A glutamate stands out at this site, a negative charge set on a helix between a methionine and a phenylalanine. It belongs to a DUF3502 domain-containing protein from Clostridia, possibly shown here as a single domain, and the binder facing it is an antibody Fv.

The target: MSIGCIPQKDLGFSFDMTPVQTEYAQMQAVEQEYFNPITNGLVEYDEAIDEALKKLDEAGIDCFLEEYQKQFNAFYESKNK

The starting design: VH: QVQLVQSGAEVKKPGSSVKVSCKASGGSINNFIISWVRQAPGQGLEWMGWIFPLFDRTNYAQKFQGRVIITADESSNTAYMELNSLKSEDTAVYYCAKLRDFDIIEFFLGLGGPLDIWGQGTMVTVSS VL: DIVLTQTPLSLPVSLGDQASISCRSSQSLDIRYANTPLHWYLQKPGQSPKLLIYKVSNRDSGVPDRFSGSGSGTDFTLKISRVEAEDLGVYFCSQGLPGYRLTFGAGTKLELK

The two are predicted to dock like this:
Amino acid sequence: MSIGCIPQKDLGFSFDMTPVQTEYAQMQAVEQEYFNPITNGLVEYDEAIDEALKKLDEAGIDCFLEEYQKQFNAFYESKNK
Amino acid sequence: QVQLVQSGAEVKKPGSSVKVSCKASGGSINNFIISWVRQAPGQGLEWMGWIFPLFDRTNYAQKFQGRVIITADESSNTAYMELNSLKSEDTAVYYCAKLRDFDIIEFFLGLGGPLDIWGQGTMVTVSS
Amino acid sequence: DIVLTQTPLSLPVSLGDQASISCRSSQSLDIRYANTPLHWYLQKPGQSPKLLIYKVSNRDSGVPDRFSGSGSGTDFTLKISRVEAEDLGVYFCSQGLPGYRLTFGAGTKLELK
Repeated sequence: MSIGCIPQKDLGFSFDMTPVQTEYAQMQAVEQEYFNPITNGLVEYDEAIDEALKKLDEAGIDCFLEEYQKQFNAFYESKNK
Repeated sequence: QVQLVQSGAEVKKPGSSVKVSCKASGGSINNFIISWVRQAPGQGLEWMGWIFPLFDRTNYAQKFQGRVIITADESSNTAYMELNSLKSEDTAVYYCAKLRDFDIIEFFLGLGGPLDIWGQGTMVTVSS
Repeated sequence: DIVLTQTPLSLPVSLGDQASISCRSSQSLDIRYANTPLHWYLQKPGQSPKLLIYKVSNRDSGVPDRFSGSGSGTDFTLKISRVEAEDLGVYFCSQGLPGYRLTFGAGTKLELK
């Protein structure tokens, strides 16, 4: 049985998508075109995965991850100061 | 440390619906992938689906497609699982559980990652 | 769906024994560009499952080093070097190959002789 009473005060880190909305939209398009056929079993994994990853990189995944890290670091600093 | 606390046991009639809550603490639910897994009495584990609020995404196991709705509310830091058109074989303990580590490549691949934090479970009994 | 077959279904032991639990997958779990998504859980009576080993051989935080995982392809093993009373319960393997389809083995009950 859970014993904890869970306060509702602070939700912690919440990522703001606004600075990377374009990259997010591009990654969603890549998912639909290149990843969904793989995950739905419509193409062979080993034959399709290299291009899917290339397209994801072109869609700005590195930029998305950099922004996520930036916002998380700023949040972490505010909690420790 | 992350914790998941679920709503209490429910007794339901066949044909009705149940909505189980899963409240997170120690982190924002927006950043978690939350799976729902059920276990009928004396049986094994059955994955039902997951939600990732950051991307506003859900995915449902084929068996439950059309009957299950998984949602999240960032303001209350709570995920929900609603199962409709209940039958006696839906009698089970329902768990929410958090994916241990987020990796965006694994996410786009649809990998089923390890579930490291589990709620305490919610017994749902369906009987007339 | 990918079927995971666990053997044995029941494993009677004495405290201090070594224990070995097998999980066999209906297809290879090796994949390029990702770690093998084979995980192990322990469920004690009346409790939620607890993650023990993830991605074949990695112990989760707080899991004693008497637990080890190994394997590749279709064959995977969880070993307990010296069984303690707190290790009794049902062990599940799970797989998560691409496609959002998480499945579990039927479980192996580790119990006292």

All structures and outcomes here come from prediction, and none from an experiment. Numbering runs sequentially along each chain. Binder residues are marked VH or VL, and unmarked ones, like that glutamate, Glu31, are the target's. Each mutant is built on and compared with the best design so far, the incumbent.

The first mutant is VH Asn31Leu + VL Tyr33Leu, and predicted binding drops. VH Asn31 hydrogen-bonds to the backbone of Phe13, whereas leucine only grazes the target. VL Tyr33 lies against Ile49, Asp50 and Leu53 and hydrogen-bonds to Asp50, but its replacement keeps only Ile49. Leucine side chains cannot hydrogen-bond, so either loss could matter.

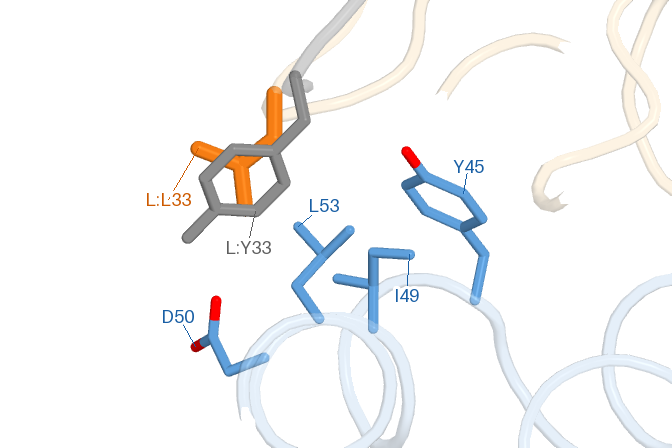
VL Tyr33Leu beside Ile49, Asp50 and Leu53, with the old side chain in gray, the new one in orange and the target's residues in blue. The close-ups each come from a single predicted structure, whose polar contacts are dashed; a bond that most other predictions lack is treated as absent in the text.

VH Ile105Gln + VH Gly110Leu + VL Pro98Gln pushes modelled binding downward. The polar VH Gln105 leaves Leu53 and Ile61 for Leu65, and VL Gln98 gives up proline's packing on Tyr45. VH Leu110 reaches Phe35, Ile38 and Tyr45, but the pose shifts and VH Leu109 loses Phe35 and Tyr45. The added bulk may simply displace a neighbour.

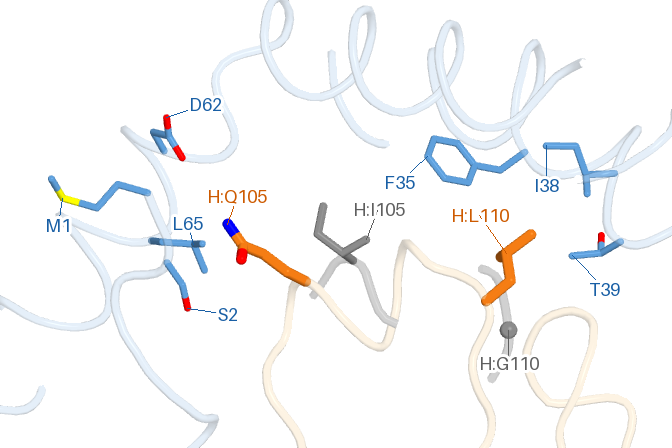
VH Ile105Gln and VH Gly110Leu, with Phe35, Ile38, Thr39 and Leu65.

VH Asn31Asp + VH Leu109Ile + VL Arg32Leu is predicted to make the binder stick much less tightly. VL Arg32, in CDR-L1, forms salt bridges with Asp46 and Asp50 and hydrogen bonds with Tyr45 and Asp46. Leucine keeps none of this, plausibly the heaviest cost. However, VH Asp31 also loses the Phe13 hydrogen bond, VH Ile109 keeps Phe35 without Tyr45, and the binder moves.

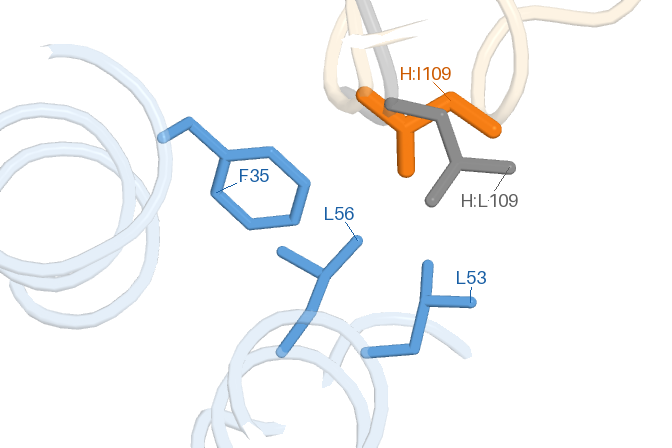
VH Leu109Ile near Phe35, Leu53 and Leu56, with the old binder overlaid on the new pose.

VH Phe55Tyr + VH Gly110Thr leaves the computed hold far looser than the incumbent's. VH Phe55, in CDR-H2, nestles against Met17, Tyr24 and Phe64, while VH Gly110 just brushes Thr39. A hydroxyl may suit that greasy pocket poorly, or threonine may crowd the loop, but the mutant has no reliable pose to check.

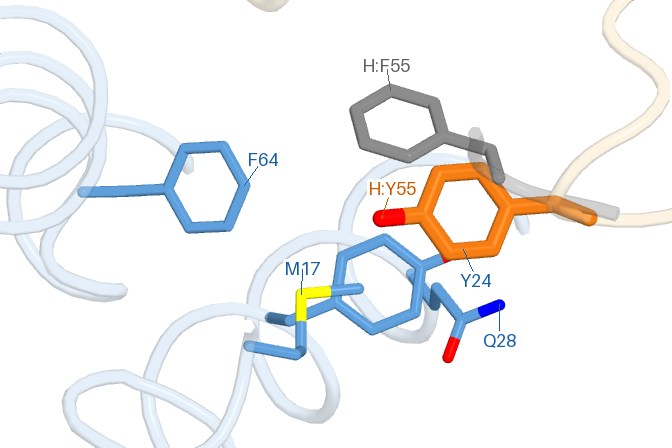
VH Phe55Tyr among Met17, Tyr24, Gln28 and Phe64.

The model estimates that VH Asn30Ser + VH Ile104Pro + VH Ile105Asn greatly diminishes binding. Both isoleucines sit in CDR-H3 against hydrophobic helix surfaces. VH Pro104 retains Ile61 and Leu65 but loses Phe64, and VH Asn105 abandons Leu53 and Ile61. VH Ser30 gives up only a faint touch on Ser14, so lost nonpolar packing is the likelier reason, accompanied by a shift in pose.

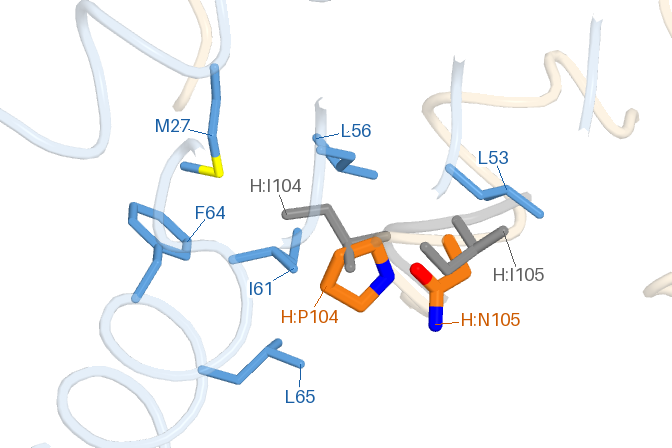
VH Ile104Pro and VH Ile105Asn, with Leu53, Ile61, Phe64 and Leu65.

What VL Tyr33Arg + VL Leu102Tyr does to predicted binding is strengthen it. VL Arg33 still packs on Ile49 and Leu53, and it turns tyrosine's hydrogen bond with Asp50 into a salt bridge. A long carbon stem with a charged tip seems well matched to this mixed patch. VL 102 has no lasting target contact either way, though an indirect effect is possible, and VH Asn31 gains a hydrogen bond to the Phe15 backbone. Both substitutions carry forward in the new incumbent.

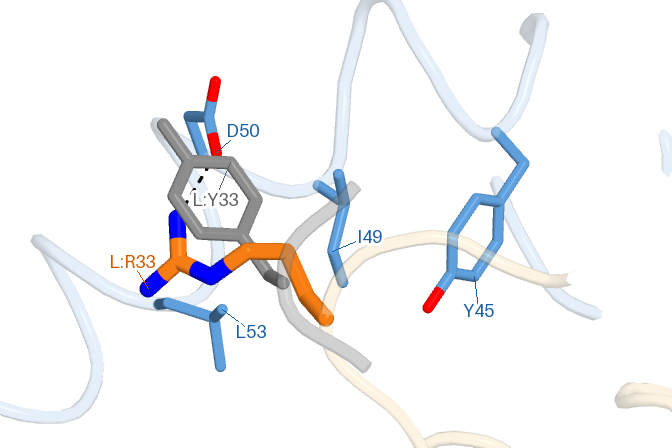
VL Tyr33Arg alongside Tyr45, Ile49, Asp50 and Leu53.

With VH Ile104Pro + VL Arg33Tyr, binding drops sharply, per the model. The Asp50 salt bridge reverts to a hydrogen bond. In the incumbent, VH Ile104 packs on Met27, Ile61 and Phe64 and makes a backbone hydrogen bond with Gly4, while proline manages only Ile61 and Leu65. Both VH Pro104 mutants lose Phe64, hinting that the compact, rigid ring fits badly here.

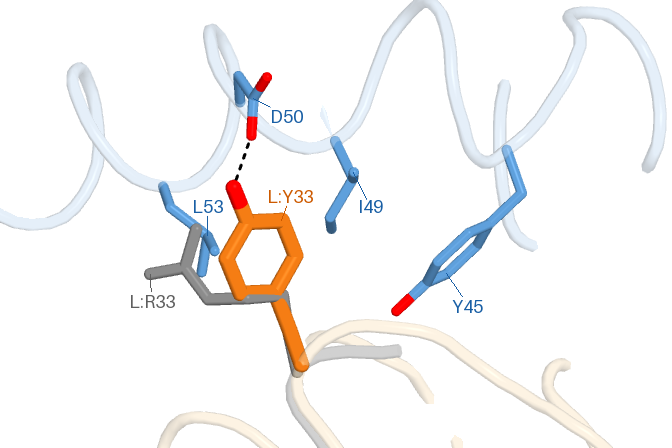
VL Arg33Tyr facing Ile49, Asp50 and Leu53.

VH Arg57Ile + VH Phe107Tyr nudges nothing upward overall: expected binding falls. VH Arg57 forms a salt bridge with Glu31, and isoleucine can only rest against that acid without answering its charge. Nearby contacts reshuffle, with VH Phe55 exchanging Met17 for Met27. Since VH 107 stays off the target, the missing ion pair is the simplest reading.

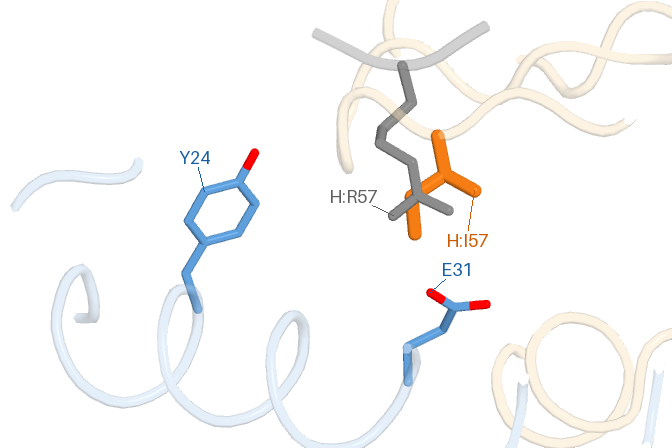
VH Arg57Ile next to Tyr24 and Glu31.

Put simply, VH Asn31Lys + VH Phe32Tyr + VL Asp60Arg makes the modelled binder stick far less tightly. VH Lys31 finds a salt bridge with Asp10 and a hydrogen bond to the Pro7 backbone, but forfeits asparagine's contacts with Gln8 and the Phe13 to Phe15 stretch. The charge reversal at VL 60 removes a salt bridge with Lys9, while VH 32 skims Gln8 as before. The pose shifts and VH Ile104 loses Phe64, so the new ion pair apparently cannot cover the losses.

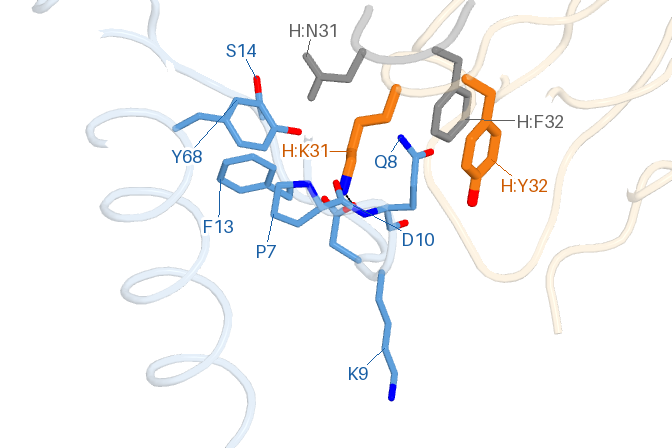
VH Asn31Lys and VH Phe32Tyr near Pro7, Gln8, Asp10 and Phe13.

VH Asn31Met + VH Ile104Leu + VH Phe108Tyr leaves the predicted grip tighter. VH Met31 trades hydrogen bonds for packing on Phe13, Ser14, Phe15 and Tyr68, perhaps because its flexible chain can settle among the rings. VH Leu104 keeps Met27, Ile61 and Phe64, without the Gly4 bond, and VH Tyr108 keeps Met27, Glu31, Phe35 and Leu56. VL Tyr100 also picks up Thr39. The credit cannot be divided, and all three substitutions join the incumbent.

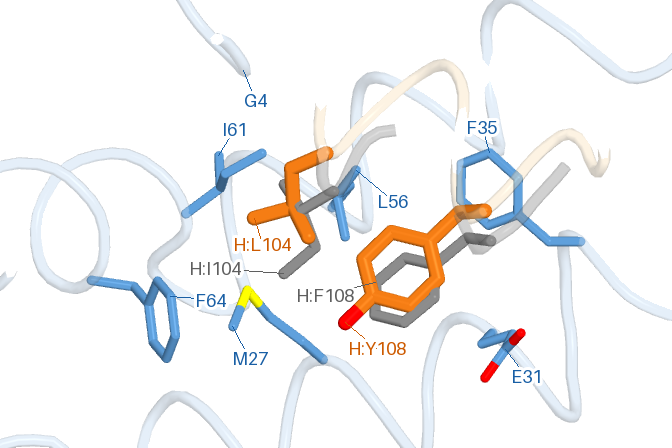
VH Phe108Tyr and VH Ile104Leu, with Met27, Glu31, Phe35, Leu56, Ile61 and Phe64.

The model estimates that VH Ser28His + VH Asp101Thr + VL Pro98Leu cuts binding severely. VH 28 moves from the edge of the Gly12 to Ser14 loop over to Tyr45, while VL 98 leaves Tyr45 and ends up near Lys9, Asp10 and Leu11. They have roughly swapped ends of the site, suggesting a wholesale reorientation. VH 101 has no steady target contact in either design, and the trigger is unclear.

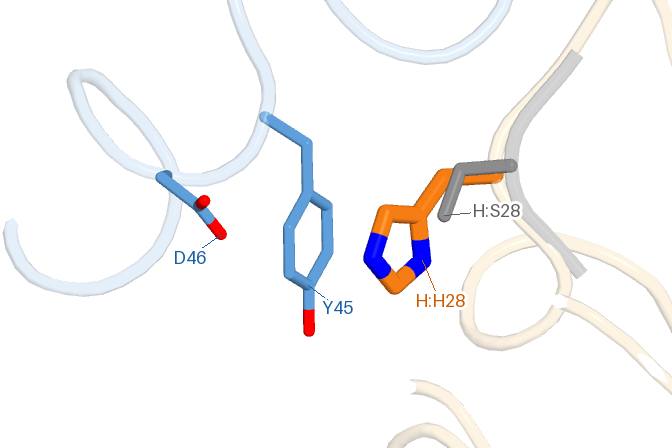
VH Ser28His by Tyr45 and Asp46, with the old binder superimposed on the new pose.

The predicted effect of VH Phe55Trp + VH Phe102Gln is to weaken binding greatly. VH Phe55 occupies the Met17, Tyr24 and Phe64 pocket, while VH Phe102 only brushes Gly4. No trustworthy pose emerges. With both tyrosine and tryptophan appearing in such mutants, the pocket may have little spare room, although neither is tested alone.

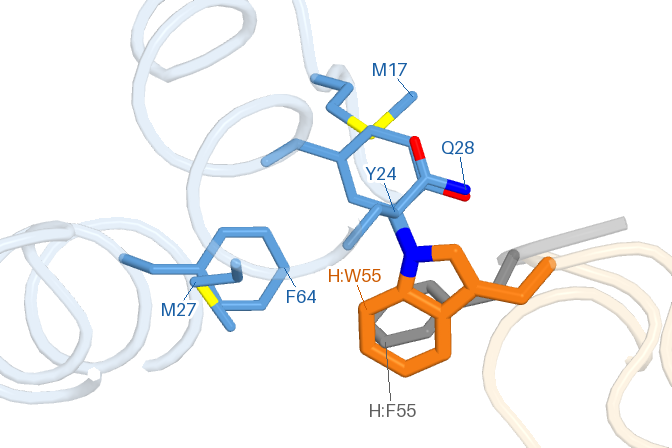
VH Phe55Trp amid Met17, Tyr24, Met27 and Phe64.

Next comes VH Leu99Lys + VL Ala34Gln + VL Arg101Ile, and binding rises in the prediction. VH 99 and VL 101 have no persistent target contact before or after, and VL 34 merely skims Tyr45 in both. VL Arg32 even exchanges its Asp46 salt bridge for packing. The contacts do not explain the gain, but this mutant becomes the incumbent.

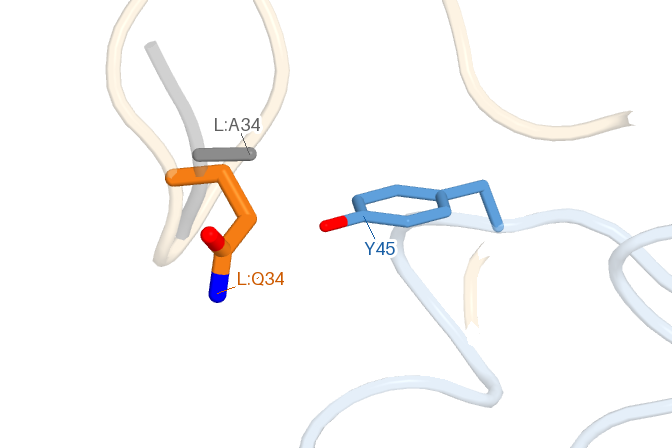
VL Ala34Gln beside Tyr45.

VH Met31Leu + VL Arg33Lys + VL Pro98Phe sends computed binding steeply downward. The incumbent has VH Met31 among Phe13, Phe15 and Tyr68, VL Arg33 paired with Asp50, and VL Pro98 on Tyr45. The mutant cannot be placed with confidence. Leucine remains nonpolar and lysine remains positive, so shape may matter as much as chemical class, unless the bulky VL Phe98 is responsible.

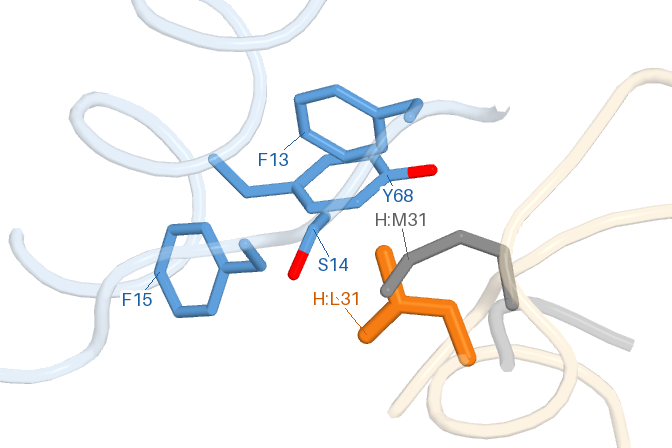
VH Met31Leu with Phe13, Ser14, Phe15 and Tyr68.

VH Gly26Leu + VH Phe102Met + VL Arg32Ser is expected to make the binder cling far less tightly. VH Gly26 lies at the fringe of Asp10, VH Phe102 now packs on Tyr68, and VL Arg32 engages Tyr45, Asp46 and Asp50. Again the pose is unresolved. Serine lacks arginine's reach and charge, a possible echo of the VL Leu32 mutant, though the other substitutions may contribute.

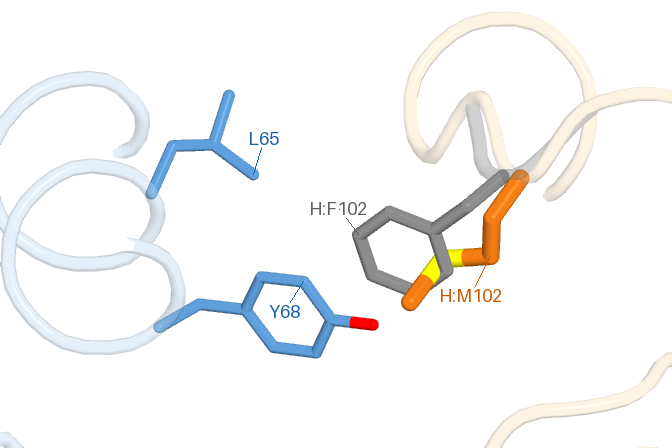
VH Phe102Met near Leu65 and Tyr68, with the mutant laid onto the incumbent's pose.

The best design overall carries VH Asn31Met + VH Leu99Lys + VH Ile104Leu + VH Phe108Tyr + VL Tyr33Arg + VL Ala34Gln + VL Arg101Ile + VL Leu102Tyr. It is predicted to bind far better than the start, with a confidently modelled interface.

Its sequences: VH: QVQLVQSGAEVKKPGSSVKVSCKASGGSINMFIISWVRQAPGQGLEWMGWIFPLFDRTNYAQKFQGRVIITADESSNTAYMELNSLKSEDTAVYYCAKKRDFDLIEFYLGLGGPLDIWGQGTMVTVSS VL: DIVLTQTPLSLPVSLGDQASISCRSSQSLDIRRQNTPLHWYLQKPGQSPKLLIYKVSNRDSGVPDRFSGSGSGTDFTLKISRVEAEDLGVYFCSQGLPGYIYTFGAGTKLELK

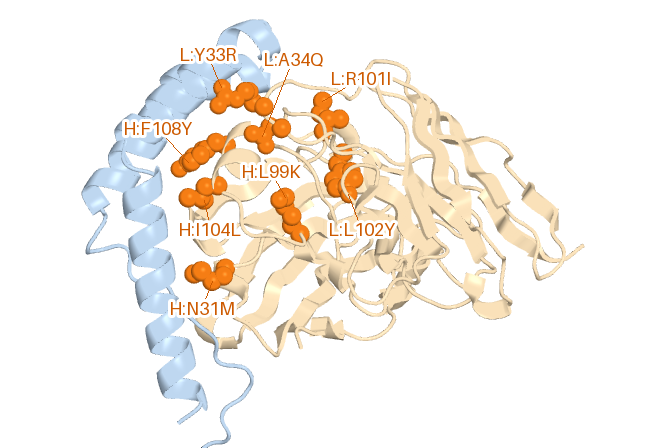
The whole final complex, with the target in pale blue, the binder in pale orange and side chains that differ from the start as orange spheres.

For this target, the predictions favor a broad hydrophobic core with positive charges placed against its acids. CDR-H3 supplies much of the core: leucine or isoleucine at VH 104 against Ile61 and Phe64, isoleucine at VH 105 on Leu53, an aromatic ring at VH 108 across Met27, Glu31, Phe35 and Leu56, and leucine at VH 109 on Phe35 and Tyr45. Beside it, they favor phenylalanine at VH 55 in the Met17, Tyr24 and Phe64 pocket, methionine at VH 31 among Phe13, Phe15 and Tyr68, and proline at VL 98 on Tyr45. Arginines at VL 32 and VL 33 answer Asp50, and one at VH 57 answers Glu31.

The predictions lean against removing those arginines, proline at VH 104, polar amides at VH 105, larger rings at VH 55, leucine or a charge at VH 31, and replacing VH Gly110 or VL Pro98. Every mutant changes several positions at once, so these preferences are inferred from combinations.